The target is orotidine 5'-phosphate decarboxylase from Rhodobacterales: MSRIAVGDICYNPTNGAFEARVDIDREGRTYRYPCSIPGTLMMDDATIRRSLTQQAQKMAGREGGLMSIR

The starting nanobody, numbered sequentially along the chain: QVQLVESVGGLVQPGDSLRLSCAASGPGVSSYSFAWFRQVPGKEREFVSHILRYGLAFYADSVEGRFTISRDSAKRTVYLQMNTLAPEDTAAYYCAAISRLGSQETLERYADSWGQGTLVTVSS

Backbone model:
């Protein structure tokens, strides 16, 4: 299983978005993804973290063509 | 094609500051993210900083707190403000335009265009 770590989350009111670096450990390497998801300060932390994680996983999946070396 | 032209670098002393610029031209500049990389001869090119189209910025651990990336959409220019320079910062600096987001580790491969490179020398 890949390990995923969400970095410090900042809210950017100009863009209306939560921003964080999300790290995904896979195949012995750490990949760092710049993530930004739209939202408001009324969103709960679990939802924010899940959305950031899902965005990072989508980016990692697009890079998964590189993982097709198997 | 987006074309990138870096400013002239320089020779500076430890502790000095230097600001690099990268002028971007061509279609669709506003939709690109931009990054700075640097390379010491004989070593692999390394990531320095990345700025997204709306201004969110990221940094390599070795430069965080000392370097600042910014962009000016009206001037179509990306800047790298380098403070507290040390001899270890001596390198050729390259700006890159990136249309596809990915991990910090894959940005180099995703770069659509590169500047010509500019030398920054920090004397010892």
């Amino acid at each position: 299983m890949s390990r995923i770590a969400v970095g410090d989350i900042c809210y950017n009111p100009t863009n209306g978005a939560f921003e964080a670096r999300v790290d995904i450990d896979r195949e012995g390497r750490t990949y760092r993804y710049p993530c930004s998801i739209p939202g408001t300060l009324m969103m709960d932390d679990a939802t924010i973290r899940r959305s950031l994680t899902q965005q990072a996983q989508k980016m990692a999946g697009r890079e998964g063509g590189l993982m097709s070396i198997r | 094609q987006v074309q990138l032209v870096e400013s002239v670098g320089g020779l500076v002393q430890p502790g000095d500051s230097l600001r690099l610029s990268c002028a971007a031209s061509g279609p669709g500049v506003s939709s690109y993210s931009f990054a700075w990389f640097r390379q010491v001869p004989g070593k692999e090119r390394e990531f320095v900083s990345h700025i997204l189209r709306y201004g969110l910025a990221f940094y390599a651990d070795s430069v965080e707190g000392r370097f600042t990336i910014s962009r000016d959409s009206a001037k179509r220019t990306v800047y790298l403000q380098m403070n507290t320079l040390a001899p270890e910062d001596t390198a050729a600096y390259y700006c890159a335009a990136i249309s596809r987001l990915g991990s910090q580790e894959t940005l180099e491969r995703y770069a659509d265009s590169w500047g010509q490179g500019t030398l920054v020398t920090v004397s010892s």

All structures, and all gains or losses in binding, are computed rather than measured.

The first design changes Y to K at position 54 and G to P at position 102. Predicted affinity falls. Y54, in CDR2, rests against the target's N15, while G102, in CDR3, skims target residues including P34, M59 and E63. The variant cannot be placed reliably, but proline may restrict a backbone that needs glycine's freedom.

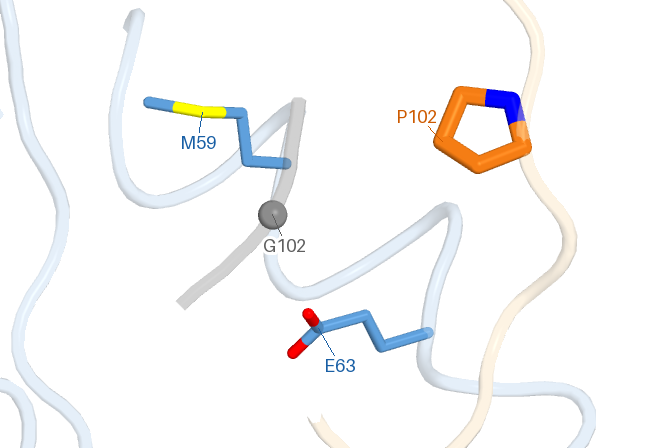
G to P at position 102, overlaid on the earlier pose near target M59 and E63, with old side chains gray, new ones orange and target residues blue. Each close-up shows one of several predicted models, with close polar atoms joined by dashes; some don't hold up in repeat predictions, and the text doesn't count them.

Changing L to A at position 56, F to L at position 58 and E to R at position 105 is predicted to diminish binding. Originally L56 touches target E19, F58 lies against R21 and P34, and E105 forms a salt bridge with R32. The new arrangement is uncertain, though arginine would replace that attraction with repulsion.

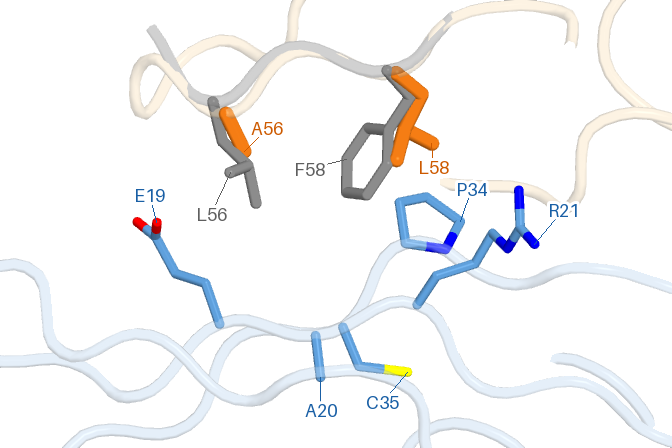
L to A at position 56 and F to L at position 58, overlaid near target E19, R21 and P34.

Next come Y to N at position 54, L to T at position 101 and T to V at position 106. Predicted affinity rises sharply, and this becomes the current lead. N54 adds a backbone hydrogen bond to target N15. T101 settles against P34 and M59 and bonds through its backbone to R62, where leucine made only glancing contact. V106 gives up a hydrogen bond to E63 but lies against both E63 and M67. Elsewhere, binder D61 gains a salt bridge to R21 and binder Y110 draws back from E63. No single mutation can take the credit.

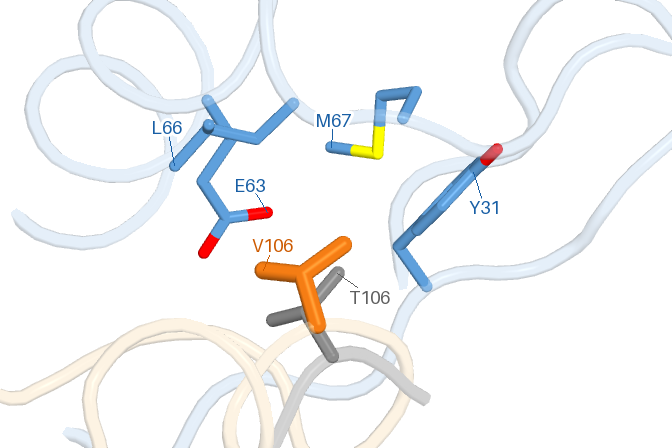
T to V at position 106, with target E63 and M67.

With Y to T at position 59 and S to V at position 103, the design badly underperforms in silico. Binder Y59 only brushes target R21, but S103 nestles against Y31 and Y33 and hydrogen-bonds to E63 through both backbone and side chain. No dependable model emerges, and losing that hydroxyl is a plausible cause.

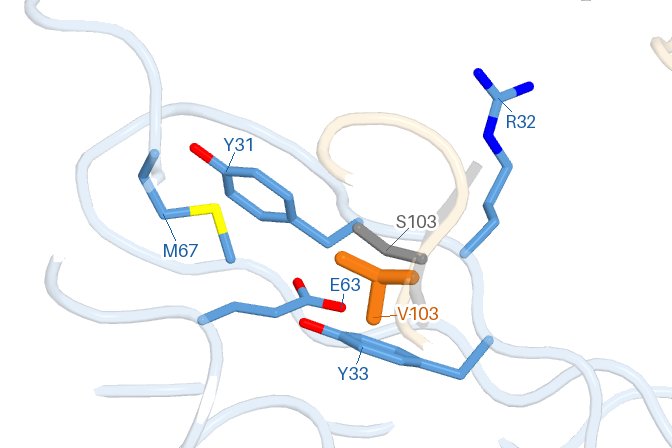
S to V at position 103, overlaid near target Y31, Y33 and E63.

Pairing L to K at position 56 with S to D at position 103 sends predicted affinity steeply down. Lysine might complement the target's E19, but aspartate would put a negative charge where serine bonds to E63. With the binding mode unresolved, that repulsion is an inference.

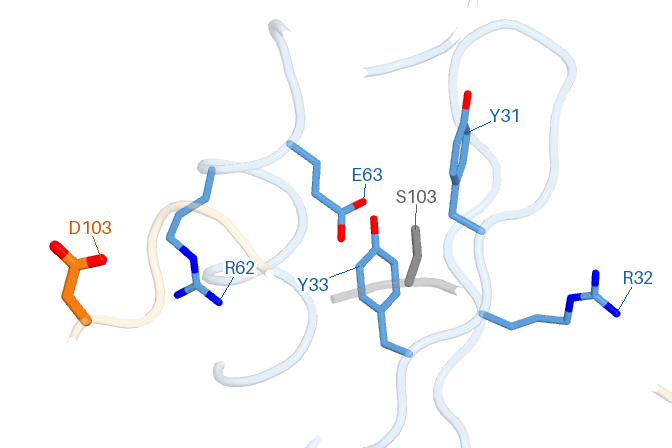
S to D at position 103, overlaid near target Y31, Y33 and E63.

A lone mutation, G to F at position 102, is predicted to diminish binding severely. The glycine passes close to both the target strand carrying Y33 and the helix carrying M59 and E63. The variant finds no convincing fit, suggesting that there is no room for a ring or that the loop depends on glycine's flexibility.

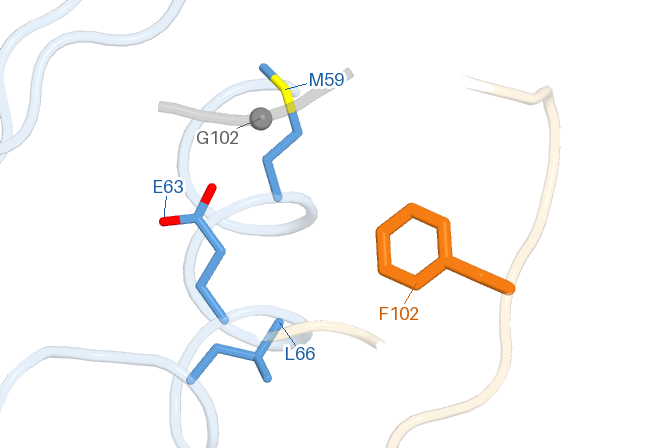
G to F at position 102, overlaid near target M59 and E63.

The next design combines S to N at position 103, Q to W at position 104 and V to K at position 106, and heavily underperforms in silico. It disturbs the serine's bonds to target E63, the side chain of Q104 lying along R32, and the valine's contact with E63 and M67. Without a trustworthy complex, these effects cannot be separated.

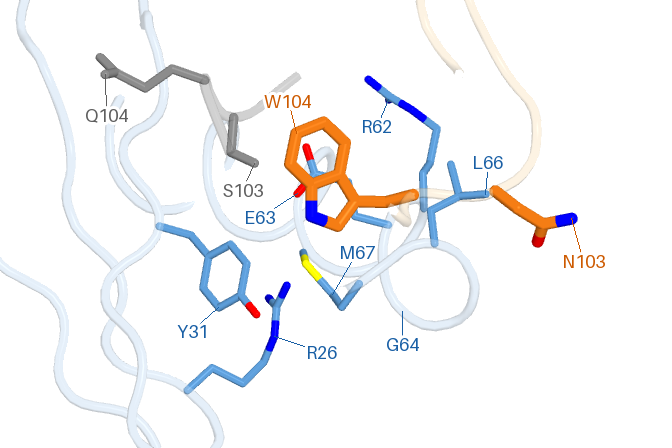
S to N at position 103 and Q to W at position 104, overlaid near target Y31 and E63.

Changing Y to R at position 32 and R to Q at position 100 is predicted to boost binding, and both are carried forward. Binder position 32, in CDR1, has no lasting contact with the target before or after. R100, however, sits against the target's R62, whereas neutral Q100 only grazes it. Relief of charge repulsion is the likelier explanation, although the mutations are not tested apart.

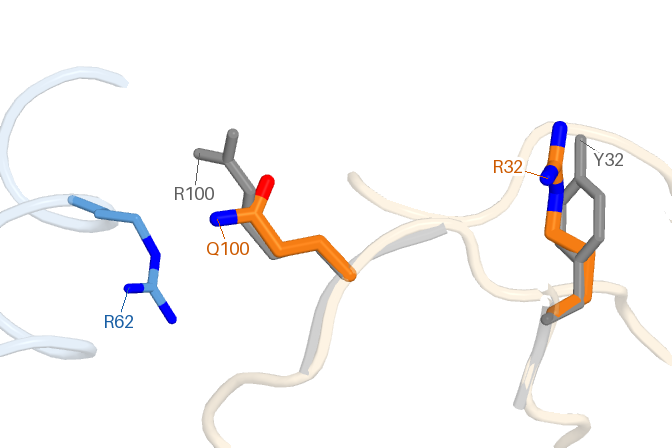
Y to R at position 32 and R to Q at position 100, with target R62.

With only L to G at position 56, predicted affinity rises, making this the current lead. Glycine gives up most of leucine's contact with target E19. Binder F58 also loses contact with A20 and R21, and V106 with Y31, but N54 gains a hydrogen bond to S36. Removing the side chain may let CDR2 settle more favorably against the target's strands.

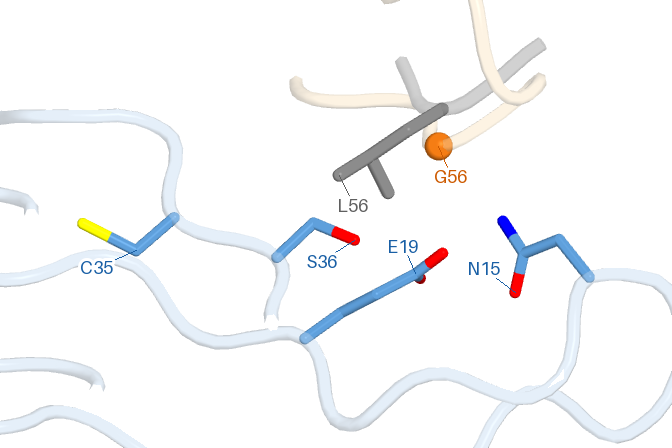
L to G at position 56, with target N15, E19 and S36.

Introducing Y to D at position 59 and Y to D at position 110 causes a large fall in predicted affinity. The first tyrosine lightly touches target R21, the second R62 and E63. Such faint contacts do not explain the loss, and the variant's placement is unclear. The rings may support the nanobody's own structure.

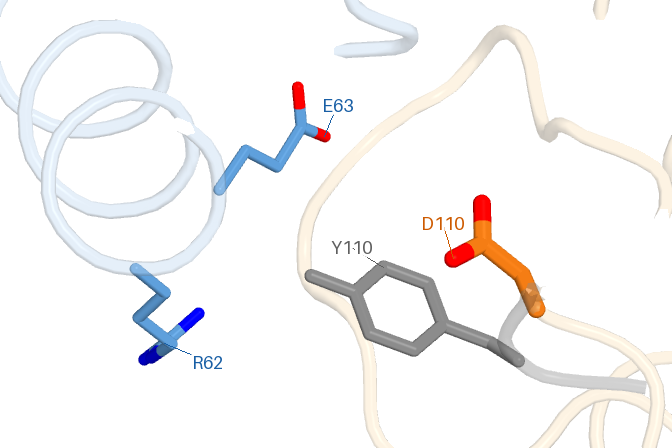
Y to D at position 110, overlaid near target R62 and E63.

A design with L to K at position 52 and G to T at position 55 underperforms by a wide margin in silico. L52 provides a nonpolar contact with target P34, and G55 lies just beside N15. No reliable structure results, but lysine may bury a charge and threonine may strain the CDR2 turn.

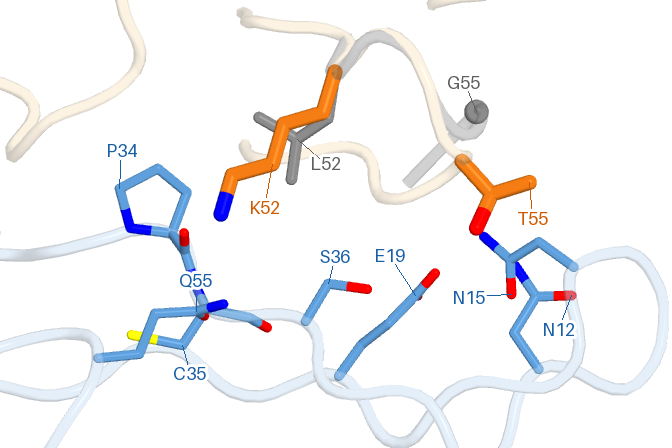
L to K at position 52 and G to T at position 55, overlaid near target N15 and P34.

Together, Y to R at position 59, Q to M at position 100 and G to D at position 102 are predicted to diminish binding greatly. All replace residues in light contact, and the new complex is poorly defined. Arginine would face target R21, while aspartate would crowd the glycine site and bring like charge toward E63.

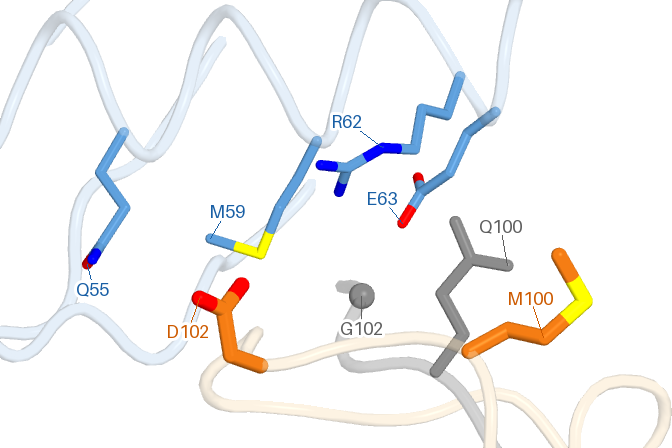
Q to M at position 100 and G to D at position 102, overlaid near target M59, R62 and E63.

The following design makes N to Y at position 54, E to R at position 105 and V to T at position 106. Predicted affinity falls sharply. Y54 keeps the backbone bond to target N15 but loses the bond to S36. R105 forfeits both the salt bridge and the hydrogen bond to R32, bonding instead to the backbone of T30 and sitting near the positive R29. A restored hydrogen bond from T106 to E63 and a new salt bridge from binder E64 to R21 apparently cannot compensate.

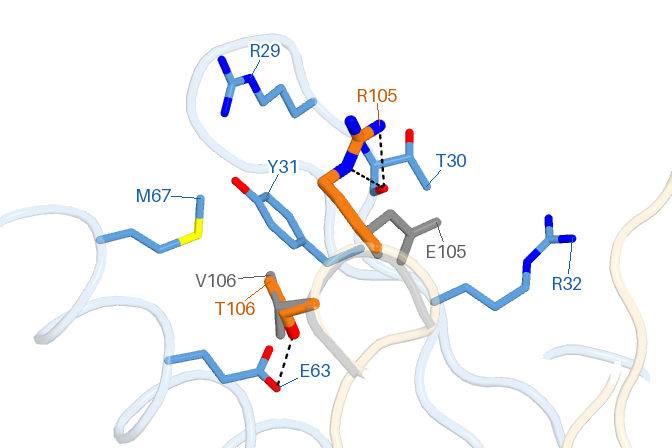
E to R at position 105 and V to T at position 106, with target R29, R32 and E63.

With Q to Y at position 104 and Y to W at position 110, the design outperforms the current lead in silico and replaces it. Y104 preserves the backbone pairing with target R32 and extends its contact to R21 and P34, as suits a flat ring among arginines and proline. W110 reaches the hydrophobic L66, where tyrosine only brushed R62 and E63, and binder F58 picks up E19. Either larger side chain could account for the gain.

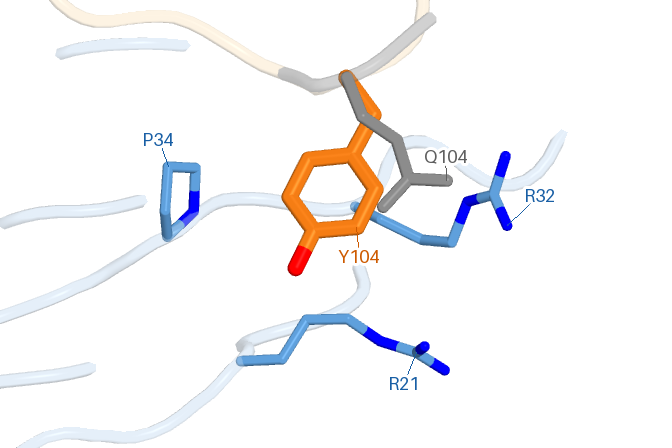
Q to Y at position 104, with target R21, R32 and P34.

Changing T to Y at position 101 and G to Y at position 102 is predicted to diminish binding drastically. T101 fits against target P34 and M59, with the glycine close alongside. The variant cannot be positioned with confidence, consistent with the earlier difficulty in adding bulk here.

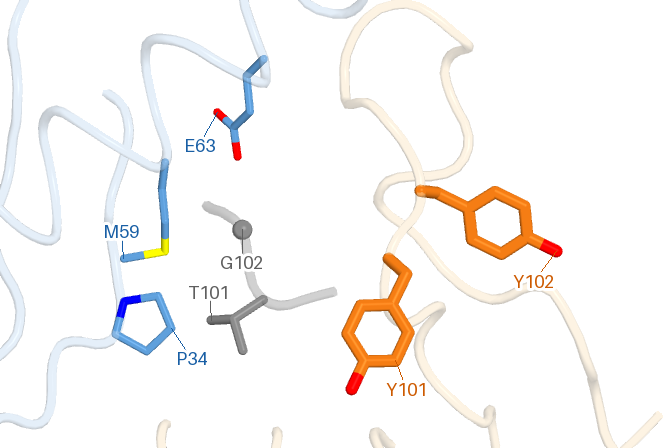
T to Y at position 101 and G to Y at position 102, overlaid near target P34, M59 and E63.

Predicted affinity drops steeply with G to S at position 56, T to N at position 101 and S to D at position 103. G56 skims target N12, N15 and E19, and T101 meets P34 and M59. The new contacts are unknown, but aspartate would again confront E63.

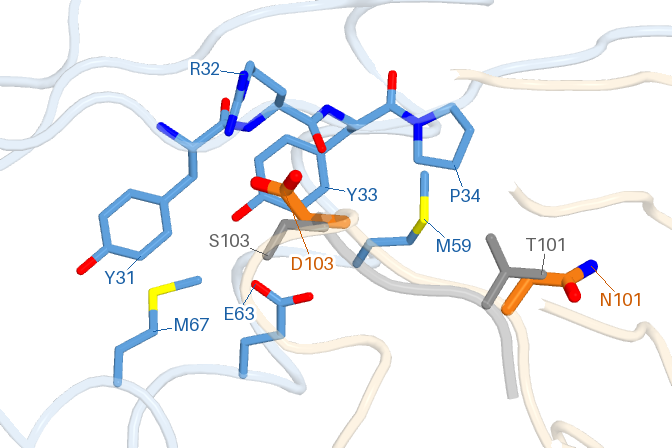
T to N at position 101 and S to D at position 103, overlaid near target P34, M59 and E63.

A design carrying N to H at position 54, S to N at position 103 and R to Y at position 109 strongly underperforms in silico. It puts at risk the bonds from N54 to target N15 and S36, those from S103 to E63, and the contact of R109 with L66. No credible complex shows which matters most.

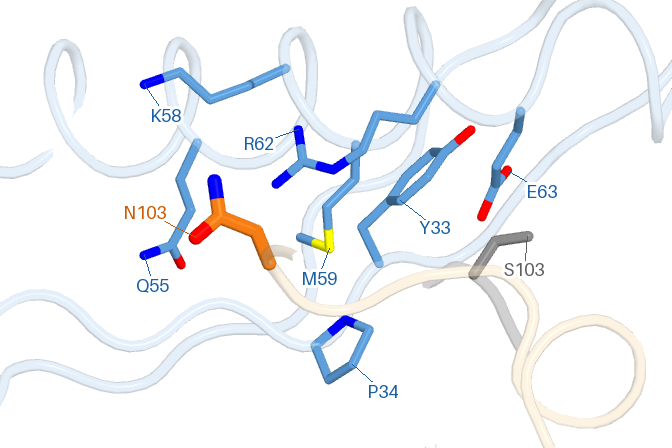
S to N at position 103, overlaid near target Y33 and E63.

The best design overall is the one that introduces Y104 and W110. It also carries R32, N54, G56, Q100, T101 and V106, and its predicted affinity is far above that of the start: QVQLVESVGGLVQPGDSLRLSCAASGPGVSSRSFAWFRQVPGKEREFVSHILRNGGAFYADSVEGRFTISRDSAKRTVYLQMNTLAPEDTAAYYCAAISQTGSYEVLERWADSWGQGTLVTVSS

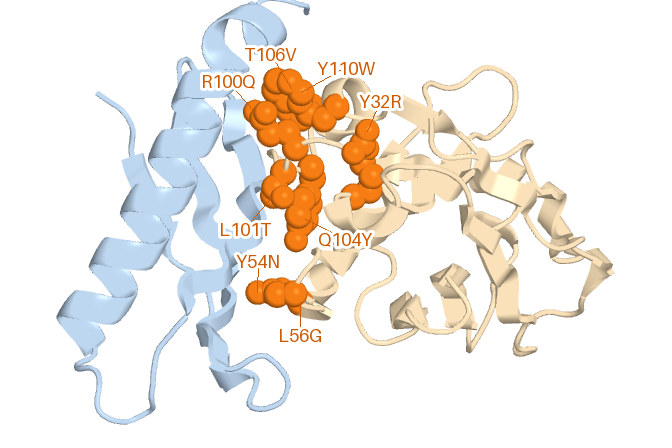
The whole final complex, with the target pale blue, the binder pale orange and side chains that differ from the start as orange spheres.

Against this target, the predictions favor a CDR3 that spans the Y31 to P34 strand and the M59 to M67 helix. In the binder, that means compact T101, glycine at 102, a small hydrogen-bond donor at 103 for target E63, tyrosine at 104 over target R21, R32 and P34, and an acid at 105 for target R32. V106 lies against the helix, where R109 and W110 cover target L66, and neutral Q100 hydrogen-bonds to target R62. In CDR2, they favor asparagine at 54 for target N15 and S36, glycine at 56, and hydrophobic L52 and F58 near target P34, with framework D61 pairing with target R21 and R32.

They disfavor bulk at binder position 102, replacement of S103, positive charge facing the target's arginines, and negative charge beside its E63. Only the mutations to phenylalanine at 102 and glycine at 56 are tested alone, so the other preferences are inferred from combinations.